The target was an MBL fold hydrolase, with this sequence: MARELADRVWQLELSAASAYLVEDRDLLLFDAGTPRAADRIVDEIGETGHDVGDVDRVLVTHYDLDHVGGLAGLTPELDAPVYMREPDASHLTGTEKPGLLGVKGFVQRVTRPLLSVPDLEVRRVVDGEEVGSFTAYHTPGHTRGHMAFVSDERDVAVLGDLVRENSGRLRPSPWYLSHDTNAVRESVHTLATRAPTVAVAAPGHGSPLTERVSLPSSPSL

The starting minibinder had this sequence: LQWIVDEFKEFYKKHGSQMSKKQRRDFHKFMRKLKKFLKKNPKLETFDFDELFDLIEIFQEVVSN

Modelled complex:
């Protein structure tokens, strides 16, 4: 079910992870769930009064089965550029394979054949770049190209797997789910100091927080 | 889908000697669950990706100790 978090901001509730839809200067979709999520994303966008063909841009936090999986299945109706950071962008397009470094890299390589390369233009974004009202912040650790997207104007932060929500609190993603746990903690701290506070904090896993809370600042985050 | 099992077997072949006794036992337990999952999910179109994601997390926890 699509859940309205604030005016023009929706959570698209999926099984493993969430996607988000924001009516910004144009229509933005954040992440795309697992391969089977495509039909649910279509239905949940419909619940908001929009159509998947109305999506103008897709912003992707990182390359993982449960965040990029639905992109290919959306492509008959979705015709929008995908914004993503290297190396995650090259993993998505198939021009580079995830390395076998660490357990995370192995898992990404084993699950990669379960993903279809989406027939969409993939644009590389860099730290500090603006896409619509959102600023892209490089937040490496979970994956090397992980990005958080924060809009002061929309009062929303899409955090991907930088953090998880549990019992009403945001915590850094667990070490065994990340390439580099120290980098995750550093990224949480850095984001907390660089980005404005927001009314809606939207993680990839768990419930979004809709009361204005501080991001977990290191060590207070 | 046998290639998935083969990938995890190759991982164990390469890294198993560096695992503790408990890690090796838990890895074999994981392998049994993975094979059961793939038998239950023979086609990609009916694949339970939530269950697969849970299995992958178990694997990561087992080998990362």
């Amino acid at each position: 079910m699509a859940r309205e978090l604030a005016d023009r901001v929706w959570q698209l509730e999926l099984s493993a992870a969430s996607a988000y839809l924001v009516e910004d200067r144009d229509l933005l979709l954040f992440d795309a769930g697992t391969p089977r999520a495509a039909d649910r994303i279509v239905d949940e966008i419909g619940e908001t009064g929009h159509d998947v063909g109305d999506v103008d841009r897709v912003l992707v936090t990182h390359y993982d089965l449960d965040h990029v999986g639905g992109l290919a299945g959306l492509t008959p109706e979705l015709d929008a550029p995908v914004y993503m950071r290297e190396p995650d962008a090259s993993h998505l397009t198939g021009t580079e394979k995830p390395g076998l470094l660490g357990v995370k890299g192995f898992v990404q390589r084993v699950t990669r054949p379960l993903l279809s390369v989406p027939d969409l233009e993939v644009r590389r974004v860099v730290d500090g770049e603006e896409v619509g009202s959102f600023t892209a912040y490089h937040t490496p650790g979970h994956t090397r190209g992980h990005m958080a997207f924060v809009s002061d104007e929309r009062d929303v932060a899409v955090l991907g797997d930088l953090v998880r929500e549990n019992s009403g609190r945001l915590r850094p993603s667990p070490w065994y789910l990340s390439h580099d746990t120290n980098a995750v903690r550093e990224s949480v701290h850095t984001l907390a100091t660089r980005a404005p506070t927001v009314a809606v904090a939207a993680p990839g896993h768990g419930s979004p927080l809709t009361e204005r809370v501080s991001l977990p600042s290191s060590p207070s985050l | 889908l046998q290639w998935i099992v083969d990938e995890f077997k190759e991982f164990y072949k390469k890294h198993g000697s560096q695992m503790s006794k408990k890690q090796r036992r838990d890895f074999h337990k994981f392998m049994r669950k993975l094979k059961k999952f793939l038998k239950k999910n023979p086609k990609l179109e009916t694949f339970d990706f939530d269950e697969l994601f849970d299995l992958i997390e178990i694997f990561q926890e087992v080998v990362s100790n």

All structures and binding outcomes described here were predicted by computation, and none was measured in an assay.

The first candidate carried E57H, in the binder's third helix, where the glutamate formed a salt bridge with target R164 and rested against target L177. It came out ahead of the starting design in the prediction and became the current lead. The histidine kept the contact with L177 and gave up the salt bridge. A largely neutral ring may have suited that leucine better than a carboxylate did, although the contacts alone did not explain the gain.

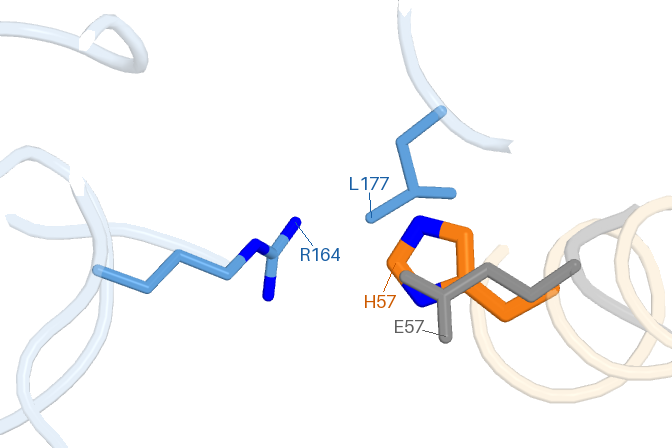
E57H is shown with target R164 and L177, with the old side chain in gray, the new one in orange and the target's residues in blue. Here and below, any dashes link polar atoms that lie close in one sampled model; the text counts only contacts that most of the models share.

Over in the binder's first helix, E7Y replaced a glutamate that paired with target R109 and lay against target V110. Predicted affinity decreased sharply, and E7 stayed. The candidate could not be placed on the target with confidence, so there were no new contacts to inspect. One possibility is that a bulky aromatic ring did not fit this part of the interface.

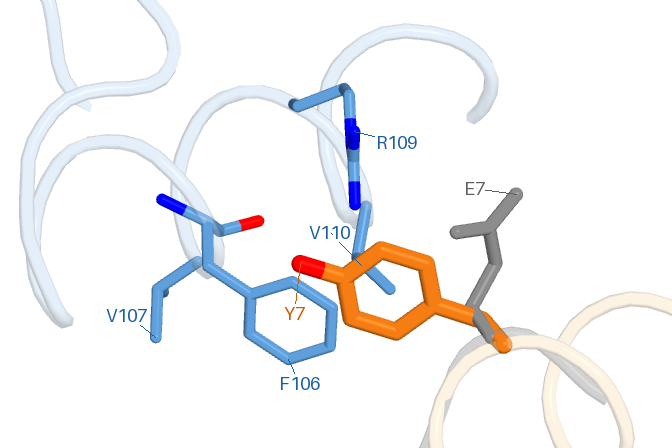
E7Y is laid onto the earlier design's pose, beside target F106, V107, R109 and V110.

Next came Q60M, in the third helix. The glutamine touched target V103, V107 and Y176, and made a hydrogen bond to the backbone of Y176. The mutation was predicted to be tolerated, with no real change in rank, and the current lead kept Q60. Methionine lost the hydrogen bond but touched the same residues and also reached target K104 and L177, while binder F53 picked up target A16. The wider nonpolar contact plausibly made up for the missing bond.

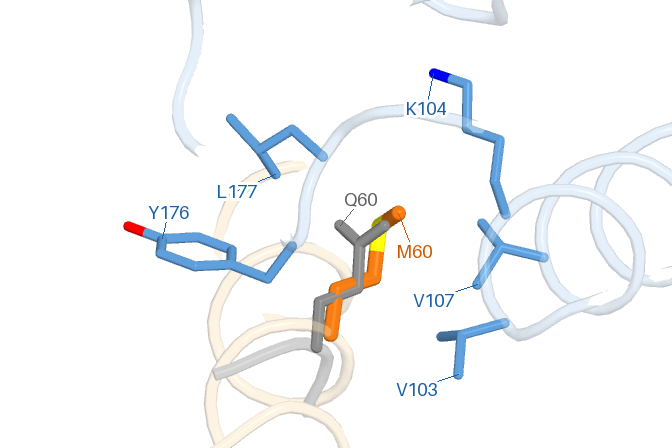
Q60M is shown among target V103, K104, V107, Y176 and L177.

Two turns back along that helix, F53Q put an amide in place of a phenyl ring that leaned on target D66. This candidate ranked far lower than the current lead and was dropped. It yielded no reliable pose. A polar group might seem a natural neighbor for an aspartate, but the result suggested that the site favored a nonpolar side chain, perhaps because burying an amide costs its hydrogen bonds to water.

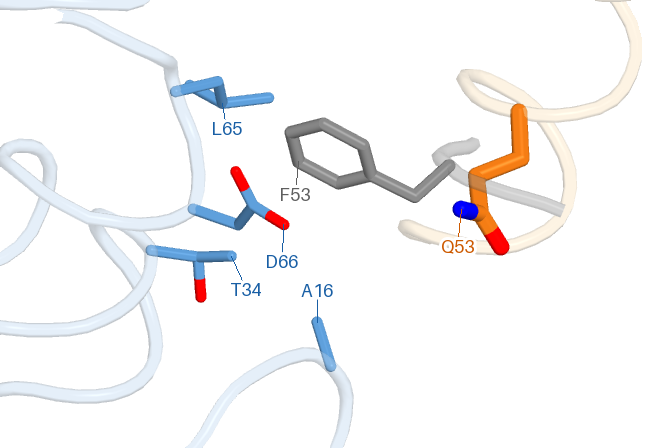
F53Q is shown with target A16, T34, L65 and D66.

With Q60S we returned to the binder glutamine that lay against target V103, V107 and Y176 and bonded to the Y176 backbone. The result was a much poorer predicted binder, and Q60 remained. No trustworthy model of the complex emerged, but the comparison with methionine was instructive. Glutamine and methionine are both long and flexible, whereas serine was probably too short to span the space between the target's valines and Y176.

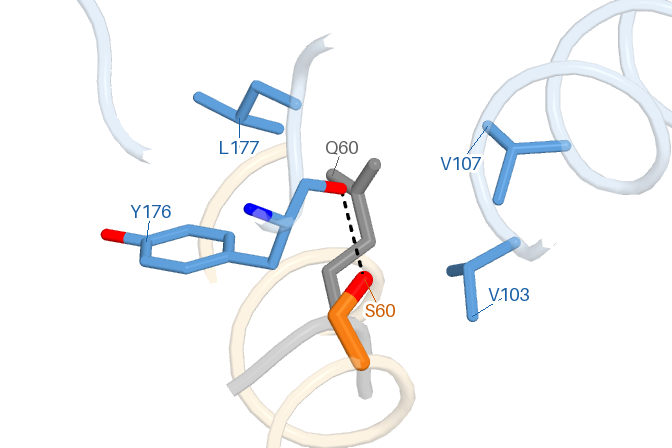
Q60S is shown with target V103, V107, Y176 and L177.

E7A trimmed the first-helix glutamate, the partner of target R109 and V110, down to a methyl group. The candidate came out about level with the current lead and was not carried forward. Alanine only grazed target F106 and V110, and it could form no salt bridge. That bridge therefore seemed dispensable, and the trouble with tyrosine more likely lay in what it added than in what it removed.

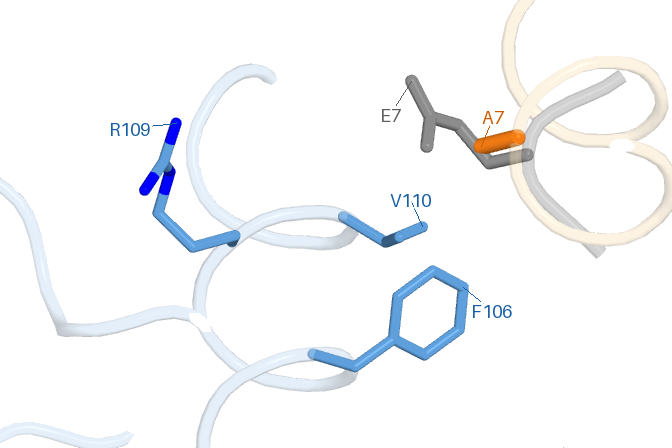
E7A is shown beside target F106, R109 and V110.

At the same binder position, E7D kept the charge that paired with target R109 and took one carbon out of the chain that touched target V110. This was predicted to be severely damaging, so the glutamate stayed again. Without a dependable pose, the cause remained uncertain. Since alanine had been tolerated, a lost salt bridge could hardly account for it. Aspartate is a poor helix former, and it may also have held its charge awkwardly close to the target's nonpolar surface.

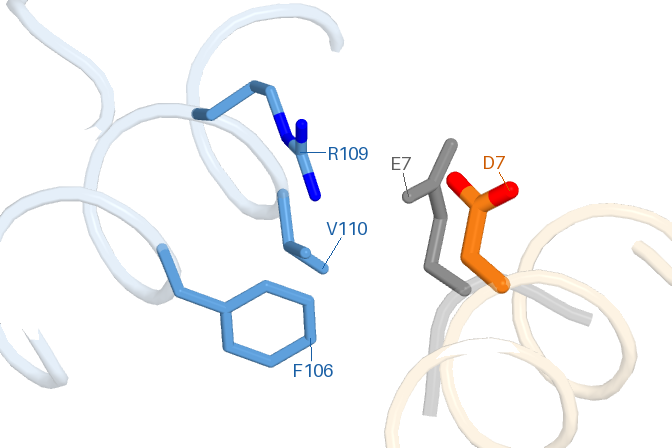
E7D is laid onto the earlier design's pose, with target F106, R109 and V110.

F47L lay in the binder loop leading into the third helix, where the phenylalanine only brushed target R36 and L114. Predicted affinity increased, and this candidate, carrying both E57H and F47L, became the current lead. The leucine settled against L114. Its smaller, branched side chain probably fitted that nonpolar surface more closely than the flat ring had.

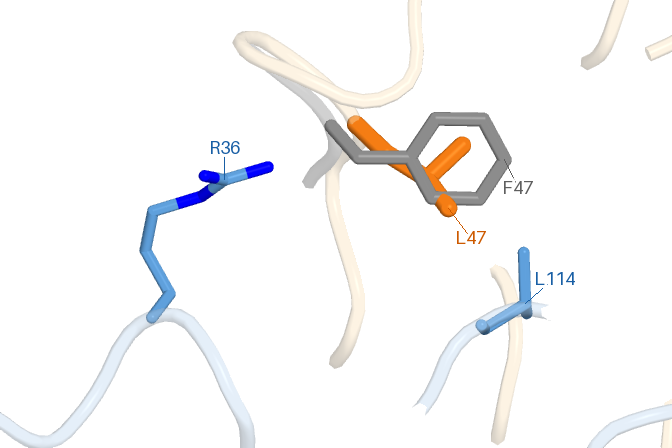
F47L is shown with target R36 and L114.

F49Y+N65I changed two binder positions at once. F49, early in the third helix, was nestled among target T34, P35, R36, L65 and L114, while N65, at the end of the chain, made only glancing contact with target W175. The pair came out far behind in the prediction, and neither mutation was kept. The binder's placement was uncertain. A hydroxyl forced into the close surroundings of F49 was a plausible cause, but neither mutation was tested alone, so the blame could not be assigned.

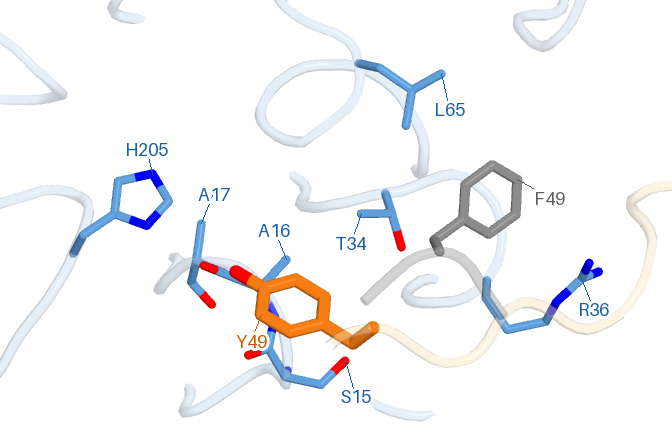
F49Y is laid onto the earlier design's pose, among target S15, A16, A17, T34, R36, L65 and H205.

Another pair was Q60I+N65W. Binder Q60 touched target V103 and V107 and bonded to the Y176 backbone, and binder N65 just skimmed target W175. This candidate ranked far lower, leaving the current lead unchanged. It gave no convincing pose. Isoleucine branches near the backbone and lacks the reach of glutamine or methionine, which would fit the earlier pattern at position 60, but the large terminal tryptophan could also have been responsible.

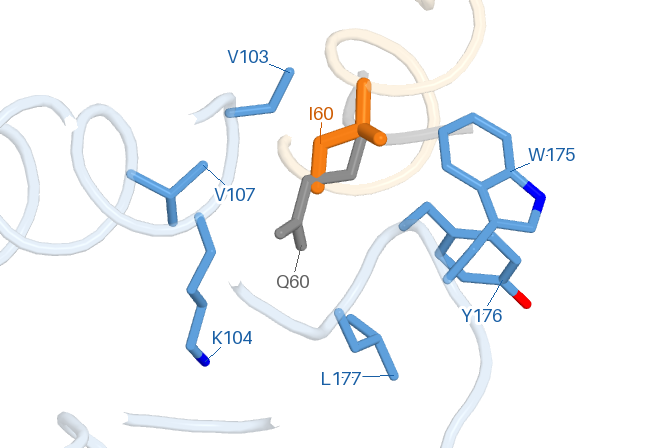
Q60I is shown with target V103, K104, V107, W175, Y176 and L177.

L44A+E61W combined a loop mutation with one in the third helix. Binder L44 made a backbone hydrogen bond to target R36, and binder E61 rested on target Y176. Predicted affinity was essentially unchanged, and the pair was not adopted. The tryptophan still lay against Y176, but the alanine was left with only a faint contact to target L114, and binder Q60 lost its hydrogen bond to the Y176 backbone. Gains and losses may have cancelled, or both mutations may have mattered little.

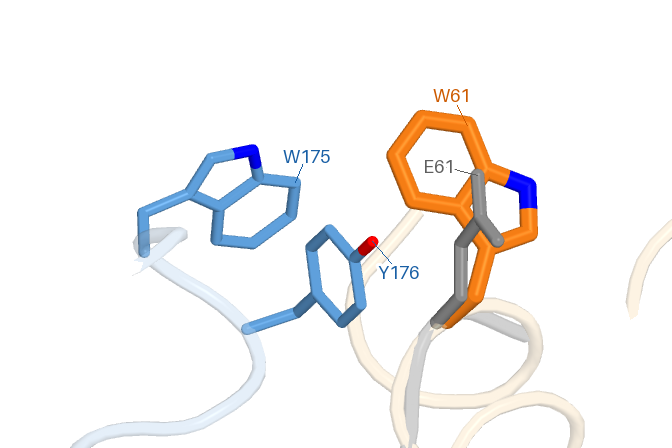
E61W is shown beside target W175 and Y176.

F53L revisited the third-helix phenylalanine, which in the current lead sat against target L65 and D66. It made a far better predicted binder and took over as the current lead, with E57H and F47L retained. Leucine touched those same target residues, and binder Q60 gained a contact with target L177. The contacts changed too little to explain so large an effect. Taken with F53Q, the result suggested that this site favored a nonpolar side chain, and that a smaller one let the helix seat more closely.

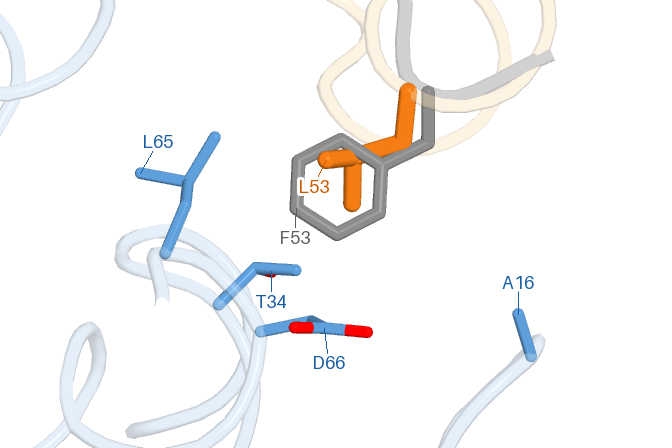
F53L is shown with target A16, T34, L65 and D66.

Back in the first helix, F11Y added a hydroxyl to the binder ring that met target F106. The prediction put this candidate far behind the current lead, and F11 was retained. No pose was reliable enough to show why. The hydroxyl may have been buried without a hydrogen-bonding partner, either against the target or within the binder's own fold.

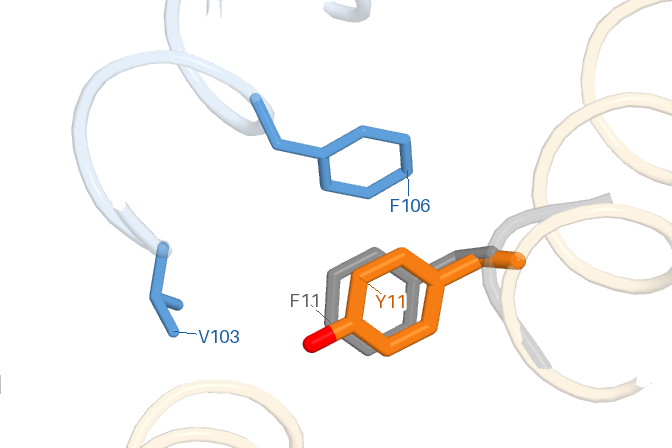
F11Y is laid onto the earlier design's pose, near target V103 and F106.

E45R reversed the charge of a binder loop residue whose backbone made a hydrogen bond to target R36. It ranked about the same, and the current lead kept its glutamate. Arginine preserved the hydrogen bond. Because that contact ran through the main chain, the identity of the side chain probably mattered little, even near a positively charged target residue.

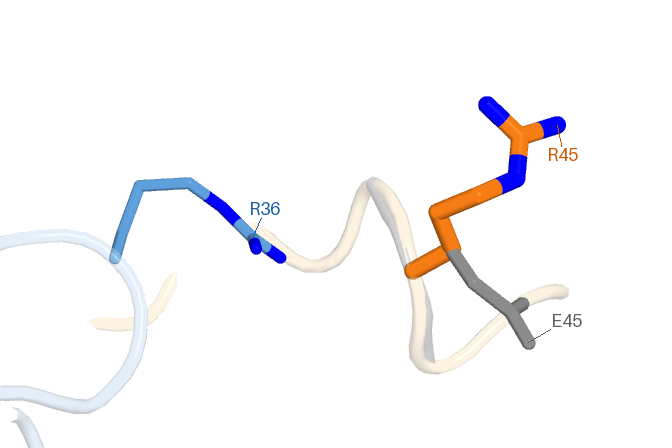
E45R is shown with target R36.

In E10G+E61F, one mutation replaced a first-helix glutamate with no persistent contact to the target, and the other replaced the third-helix glutamate lying against target Y176. Together they were predicted to be advantageous, and both entered the current lead. The glycine likewise had no lasting target contact, the phenylalanine lay against Y176, and binder N65 gained a contact with target W175. Pairing two aromatic rings was an appealing explanation. However, neither mutation was tested alone, and tryptophan at position 61 had brought no gain alongside L44A, so the credit belonged to the pair.

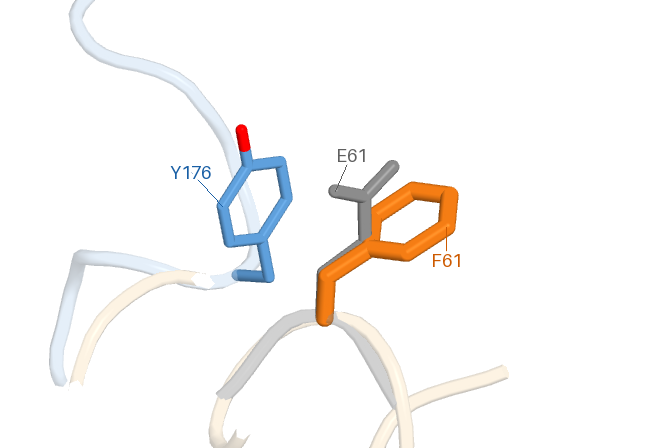
E61F is shown beside target Y176.

The best design overall was thus E10G+F47L+F53L+E57H+E61F. It ranked far higher than the starting design, and its interface was predicted with confidence. Its sequence was: LQWIVDEFKGFYKKHGSQMSKKQRRDFHKFMRKLKKFLKKNPKLETLDFDELLDLIHIFQFVVSN

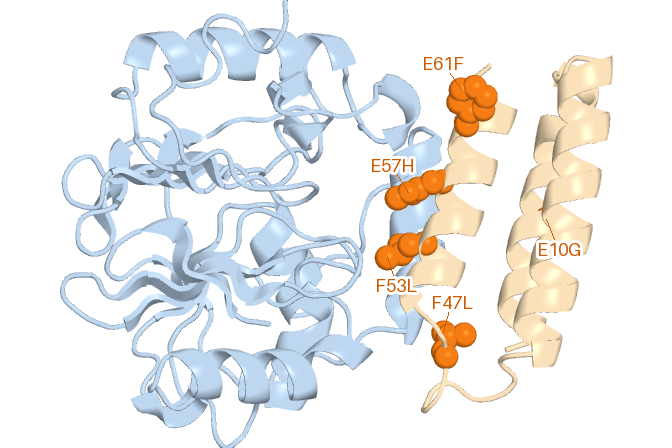
The whole final complex is shown with the target in pale blue, the binder in pale orange and the side chains that differ from the start as orange spheres.

So what did this target want from a binder? The predictions favored a mostly nonpolar face built from two helices. In the first, binder W3, F8 and F11 together covered target F106, V110, P113 and L114. In the third, binder F49 sat among target T34, P35, R36, L65 and L114, while binder I56, F59 and V63 covered target V103, F106 and V107. Hydrogen bonds ran from the binder's T46 backbone to target R36 and from binder D50 to target S15, and binder S64 and N65 met target W175. Many of these positions were never varied, so their roles rested on the modelled contacts alone.

Where binder positions were varied, the predictions favored leucine over phenylalanine at 47 and especially at 53, and histidine over glutamate at 57. At 60 they favored a long, flexible side chain, either glutamine or methionine, and at 61 they favored phenylalanine, at least in the company of glycine at 10. Position 7 accepted glutamate or alanine, and position 45 accepted either charge. They argued against tyrosine or aspartate at 7, tyrosine at 11, glutamine at 53 and serine at 60, as well as the pairs F49Y+N65I and Q60I+N65W. On the whole, predicted binding seemed to depend more on well-fitting nonpolar side chains than on keeping salt bridges.